Mutations at the interface of a nanobody with the TBC1 domain family member 9 GRAM domain

Target, the GRAM domain of human TBC1 domain family member 9: ERYRALFRLPKDEKLDGHTDCTLWTPFNKMHILGQMFVSTNYICFTSKEENLCSLIIPLREVTIVEKAD

Starting nanobody: QVQLQESGGGLVQPGGSLRLSCAASGFTFSDYGMSWVRQAPGEGREWVSYIYIRINITYYADSVKGRFTIARDNVKNTLYLLMDSLKSDDTAVYYCARGYGPYFYSRHENSYDVWGQGTQVTVSS

A model of the two together, with the target as the first chain:
Amino acid sequence: ERYRALFRLPKDEKLDGHTDCTLWTPFNKMHILGQMFVSTNYICFTSKEENLCSLIIPLREVTIVEKAD
Amino acid sequence: QVQLQESGGGLVQPGGSLRLSCAASGFTFSDYGMSWVRQAPGEGREWVSYIYIRINITYYADSVKGRFTIARDNVKNTLYLLMDSLKSDDTAVYYCARGYGPYFYSRHENSYDVWGQGTQVTVSS
């Protein structure tokens, strides 16, 4: 419920898990502390600093996942 | 050339309504997120609203929530801000701004690489 409201996701979306992490945004060279969430159809991120940034990625649009380093 | 052009501003009485438009050219509209940002006289820029164009998910600043609606028309490559119940505190130059991709939202102004020239909204009794 809180996850769906936070990202305005469909009512039937179910959260699978979440973790603290840092988002690297190379286009503006920022390291942003926050939480990553994985659900049935979405990967989402929200910053620890309120309303600084967020990311909503439909899983059906993910083509490649790679480990960096 | 990538350009954003706002229009639709004007003078309106408190409680009135306006629709702002932002015509986009030179890029694939659905590959980006878009924001409205306003700047009142003598103030810094204030983020107003954001839309993930591709997935049509929207966010609003608390000061405008329930009164303003962000929308897009992907056929016309146009972003809208529908403003209802306008207050004197809404007086500002309103800018549209292009974000860095279809999935990324930020209120931070360095997260936008293209800005329009702005349209003036004045709410006065």
């Amino acid at each position: 419920e809180r996850y769906r409201a936070l990202f305005r996701l469909p009512k039937d979306e179910k959260l699978d898990g979440h973790t603290d992490c840092t988002l690297w945004t190379p286009f503006n060279k920022m390291h942003i502390l926050g939480q990553m969430f994985v659900s049935t159809n979405y990967i989402c991120f929200t910053s620890k600093e309120e309303n600084l940034c967020s990311l909503i990625i439909p899983l059906r649009e993910v083509t490649i996942v790679e480990k960096a380093d | 050339q990538v350009q954003l052009q706002e229009s639709g501003g004007g003078l309106v009485q408190p409680g009135g309504s306006l629709r702002l438009s932002c015509a986009a050219s030179g890029f694939t509209f659905s590959d980006y997120g878009m924001s409205w940002v306003r700047q009142a006289p003598g103030e810094g820029r204030e983020w107003v609203s954001y839309i993930y164009i591709r997935i049509n998910i929207t966010y609003y600043a608390d000061s405008v929530k329930g009164r303003f609606t962000i929308a897009r028309d992907n056929v016309k490559n146009t972003l809208y801000l529908l403003m209802d119940s306008l207050k004197s505190d809404d007086t500002a130059v309103y800018y549209c701004a292009r974000g860095y991709g279809p999935y990324f939202y930020s209120r931070h102004e360095n997260s936008y690489d293209v800005w329009g020239q702005g349209t003036q909204v004045t709410v006065s009794s």

The site centred on a target strand, Cys53 to Pro58, and the loop leading into it, with Phe27, Asn28, Arg8 and Glu61 nearby. The binder's CDR3 made backbone hydrogen bonds along this stretch, while CDR2 lay against target Ile56 and Arg8. Residues are numbered sequentially along each chain, not by an antibody scheme. All structures and outcomes were computed, so experiments might show different effects.

The first candidate carried R107L. Binder Arg107 had rested against target Asn51 and made a backbone hydrogen bond with Leu52. The mutation was predicted to be tolerated, without gain, and the starting sequence remained the working design. No reliable pose emerged to explain the result.

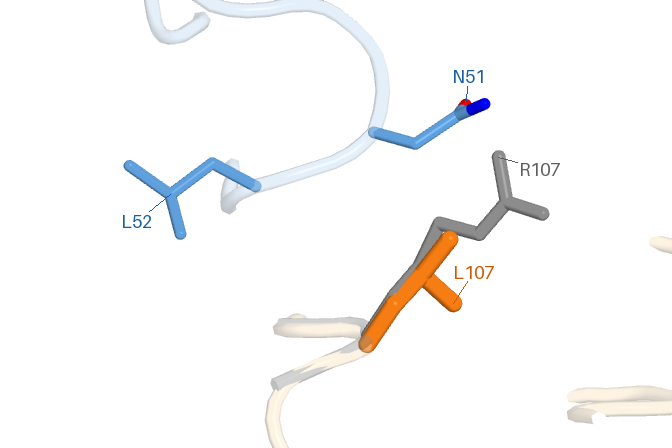
R107L beside target Asn51 and Leu52, with the old side chain gray, the new one orange and target residues blue. These views use one predicted model apiece and draw its polar contacts as dashes; a bond that most other predictions lack is treated as absent in the text.

The next candidate combined I57T, Y103F, F104I and Y105F. Binder Ile57 had touched target Arg8 and Ile56, while the three aromatic residues lined the strand, with Tyr103 also hydrogen-bonding to target Glu61. This was a poorer predicted binder and was dropped. Its placement was uncertain, and no single mutation could be blamed.

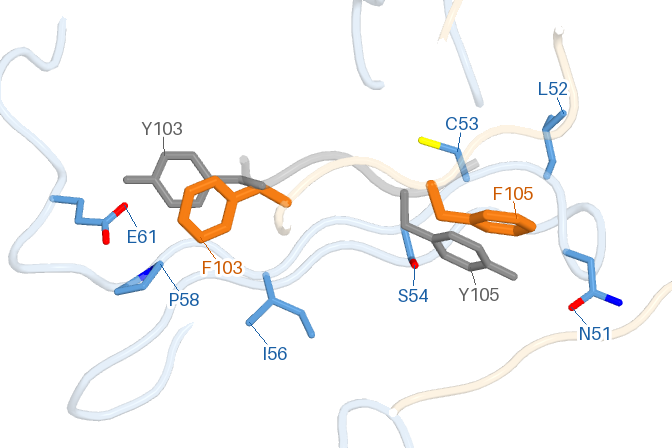
Y103F and Y105F along target Asn51 to Ser54, Ile56, Pro58 and Glu61.

Y52F, I53G, S106M and S111T were then tried together. Binder Tyr52, Ser106 and Ser111 had hydrogen-bonded to target Ser54, the Leu52 backbone and Asn28, respectively, and binder Ile53 had no steady contact. The set was predicted to boost binding and became the working design. Phe52 gave up the bonds to target Ser54, which binder Tyr59 now engaged. Met106 lay among target Asn28, Ile32, Leu52 and Cys53, and Thr111 kept its hydrogen bond while reaching target Phe27. Added nonpolar contact may explain the group's advantage.

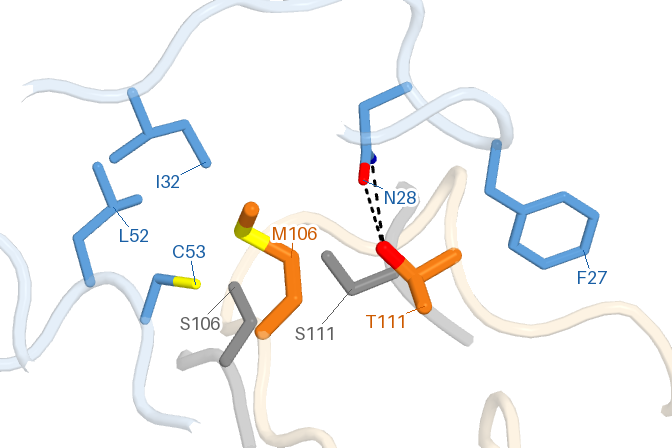
S106M and S111T with target Phe27, Asn28, Ile32, Leu52 and Cys53.

H108V replaced a binder histidine lying against target Met30 and Leu52. It was expected to reduce affinity and was not kept. Val108 reached only Met30, and binder Met106 also lost touch with target Leu52 and Asn28. The short, branched valine probably covered this patch less well.

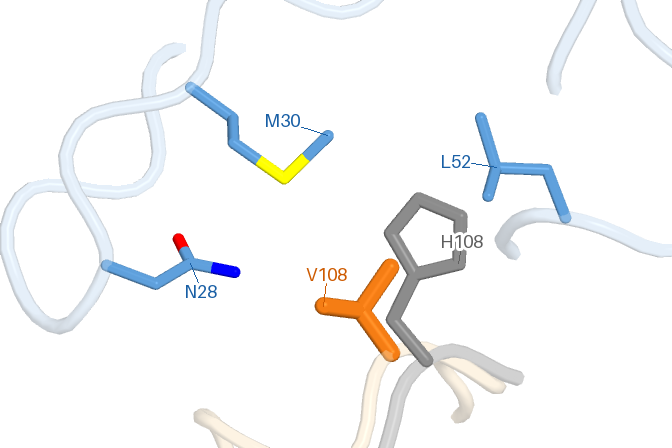
H108V with target Asn28, Met30 and Leu52.

Y105F removed the hydroxyl from binder Tyr105, which had hydrogen-bonded to the target's Asn51 backbone and lain along Leu52 to Ser54. The candidate was slightly more likely to bind, by the model, and was carried forward. Phe105 covered target Asn51 to Ser54 and retained the backbone bond with Ser54, suggesting that the hydroxyl was dispensable.

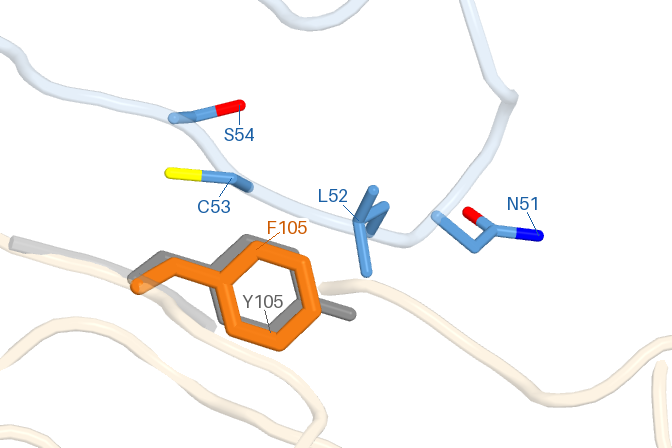
Y105F with target Asn51, Leu52, Cys53 and Ser54.

I57T, F104I, R107T and H108N followed as a group. Binder Ile57 had touched target Phe7 and Arg8, and Phe104 had met target Thr25, Cys53 and Leu55. Arg107 had formed a salt bridge with target Glu49, and His108 had contacted target Met30. The group was predicted to be severely damaging and was discarded. Thr57 and Ile104 still found partners, but Thr107 lacked the salt bridge and Asn108 only grazed Met30. Lost charge pairing and thinner packing may both have contributed.

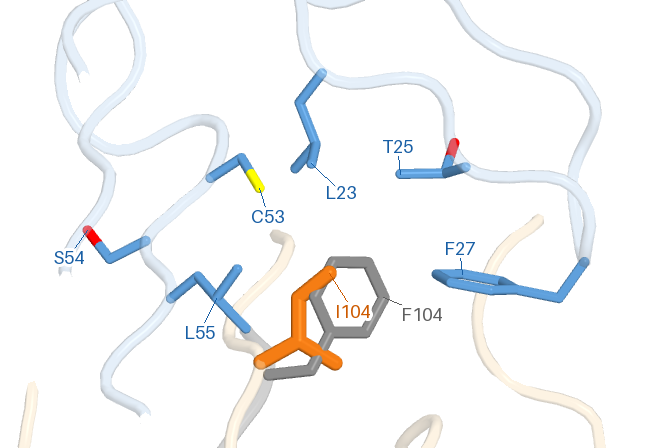
F104I with target Leu23, Thr25, Phe27 and Cys53 to Leu55.

F105M exchanged the binder ring lying along target Asn51 to Ser54 for a flexible side chain. Predicted binding was essentially unchanged, and Phe105 stayed. Methionine touched the same residues and kept the backbone bond, so an aromatic ring did not appear essential here.

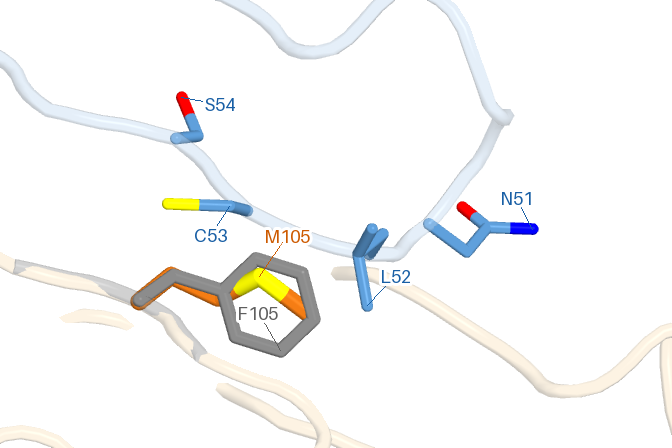
F105M alongside target Asn51 to Ser54.

Another candidate carried N56Q, F104L, F105S and M106Y. Binder Asn56 had made a backbone hydrogen bond to target Arg8, Phe104 and Phe105 had lined the strand, and Met106 had touched target Asn28, Ile32, Leu52 and Cys53. It was a far poorer predicted binder and was set aside. The model could not place it reliably. Serine may have offered too little surface, or tyrosine too much bulk, but neither was tested alone.

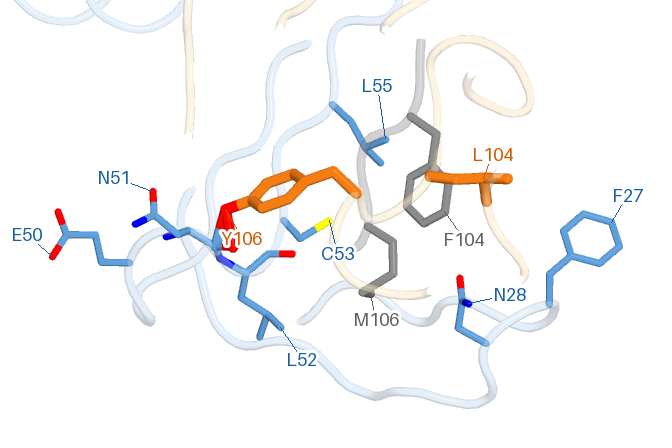
M106Y and F104L with target Phe27, Asn28, Glu50 to Cys53 and Leu55.

I57E, T58D, F104L and F105Y were introduced next. Binder Ile57 had lain against target Phe7 and Arg8, Thr58 had no stable partner, and both phenylalanines had touched target Cys53 and its neighbours. The combination was expected to enhance affinity and became the working design. Glu57 and Asp58 each formed a salt bridge with target Arg8, Leu104 met target Phe27 and Leu55, and Tyr105 hydrogen-bonded to target Asn51. Charge pairing at Arg8 was a plausible contributor, although the effects were not separated.

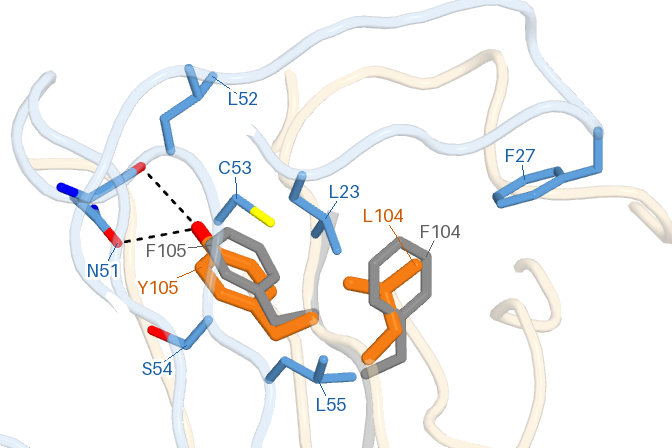
F105Y and F104L with target Leu23, Phe27 and Asn51 to Leu55.

Y105W enlarged the binder residue that had hydrogen-bonded to target Asn51 and rested on Cys53 and Ser54. It was predicted to be neutral, and Tyr105 was retained. Tryptophan traded the Asn51 bonds for broader packing and preserved the backbone bond with Ser54, apparently an even exchange.

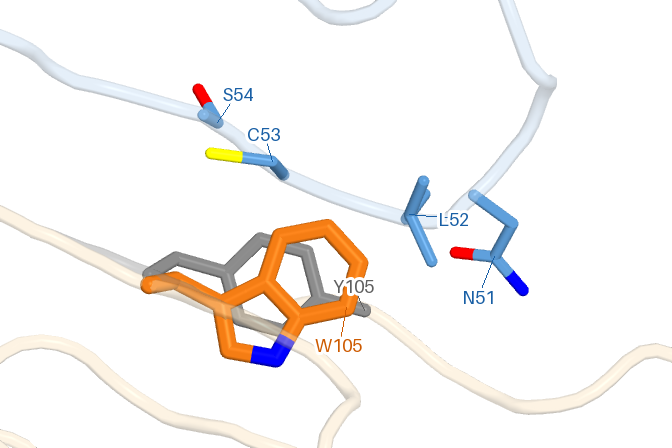
Y105W next to target Asn51 to Ser54.

E57I, Y100R, Y105F and N110E were applied together. Binder Glu57 had paired with target Arg8, Tyr100 had touched target Phe27, and Tyr105 and Asn110 had hydrogen-bonded to target Asn51 and Asn28, respectively. The candidate was about as likely to bind, by the model, and was not adopted. Ile57 and Phe105 exchanged polar interactions for packing, while Arg100 and Glu110 kept their predecessors' partners. Gains and losses may have cancelled.

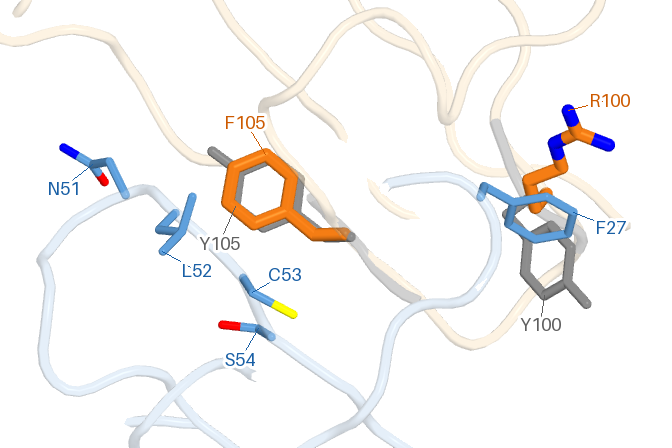
Y105F and Y100R with target Phe27 and Asn51 to Ser54.

R54K altered binder Arg54, which had formed a salt bridge with target Glu61. The mutation was predicted to be advantageous and was kept. Lys54 made no lasting target contact, and binder Tyr103 lost its hydrogen bond to Glu61, but binder Phe52, Tyr105 and Met106 gained contact with target Ser54, Asn51 and Cys53, respectively. The contacts at the mutated position did not explain the gain.

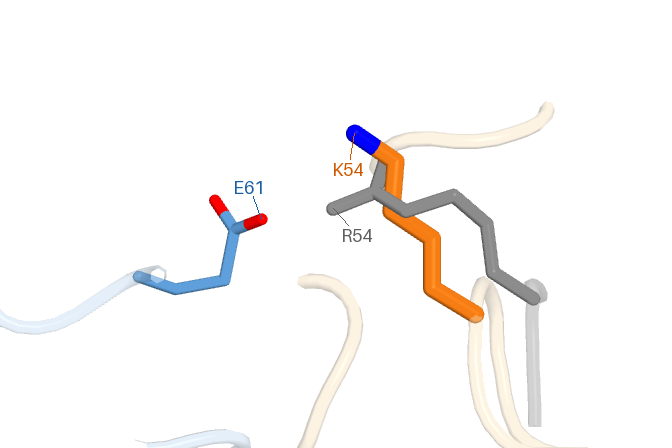
R54K shown with target Glu61.

E57I was then tested alone. By this stage binder Glu57 lay against target Arg8 without a steady salt bridge. The mutation was predicted to diminish binding, so Glu57 stayed. Isoleucine still touched Arg8, but the packing gained with R54K disappeared. An acidic residue may suit this positive neighbour better, although the earlier neutral set containing E57I suggested that the effect depended on context.

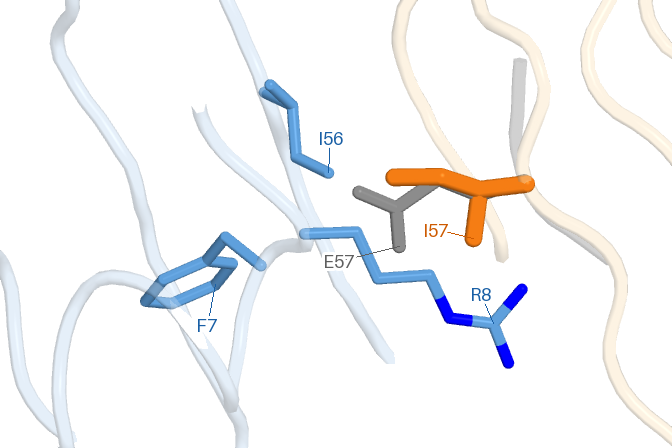
E57I with target Phe7, Arg8 and Ile56.

Y103V shortened binder Tyr103, which had made a backbone hydrogen bond with target Ile56 and spread across Ile56, Ile57, Pro58 and Glu61. It was expected to reduce affinity greatly and was rejected. No dependable pose was obtained, but valine was probably too small to cover that surface.

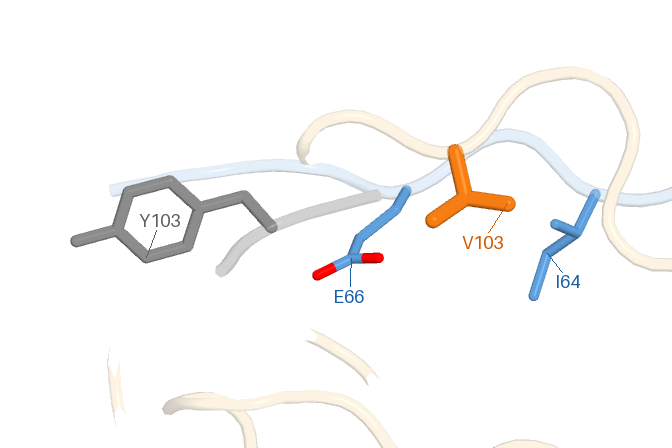
Y103V with target Ile64 and Glu66, the earlier binder superimposed on the new pose.

The best design overall was the one obtained with R54K, a far better predicted binder than the start. It carried Y52F, I53G, R54K, I57E, T58D, F104L, S106M and S111T.

Final nanobody: QVQLQESGGGLVQPGGSLRLSCAASGFTFSDYGMSWVRQAPGEGREWVSYIFGKINEDYYADSVKGRFTIARDNVKNTLYLLMDSLKSDDTAVYYCARGYGPYLYMRHENTYDVWGQGTQVTVSS

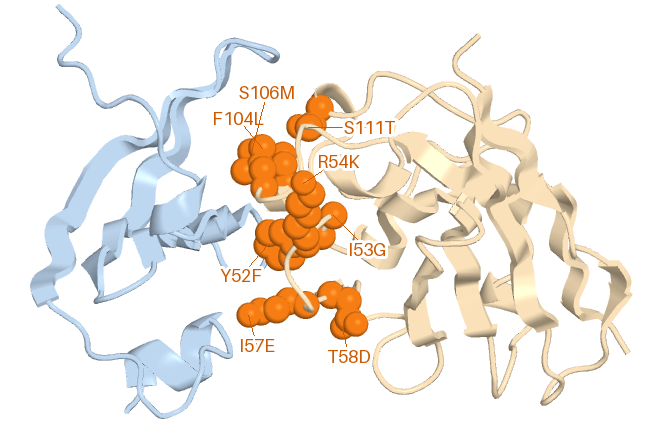
The whole final complex, with the target pale blue, the binder pale orange and side chains that differ from the start as orange spheres.

The predictions favored a CDR3 whose backbone paired with target Ile56, Ser54 and Leu52 through binder positions 103, 105 and 107. Position 103 did best with tyrosine, whereas 105 accepted tyrosine, phenylalanine, methionine or tryptophan, all with ample nonpolar surface. Binder Arg107 reached target Glu49, although leucine was tolerated before that salt bridge appeared. Binder Leu104, Met106, His108 and Thr111 covered the largely hydrophobic surface around target Phe27, Met30, Ile32 and Leu55. In CDR2, the predictions favored lysine over arginine at 54 and, in that setting, glutamate at 57 beside target Arg8. They disfavored valine at 103 or 108 and, with less certainty about the cause, the combinations containing isoleucine at 104, or serine at 105 with tyrosine at 106.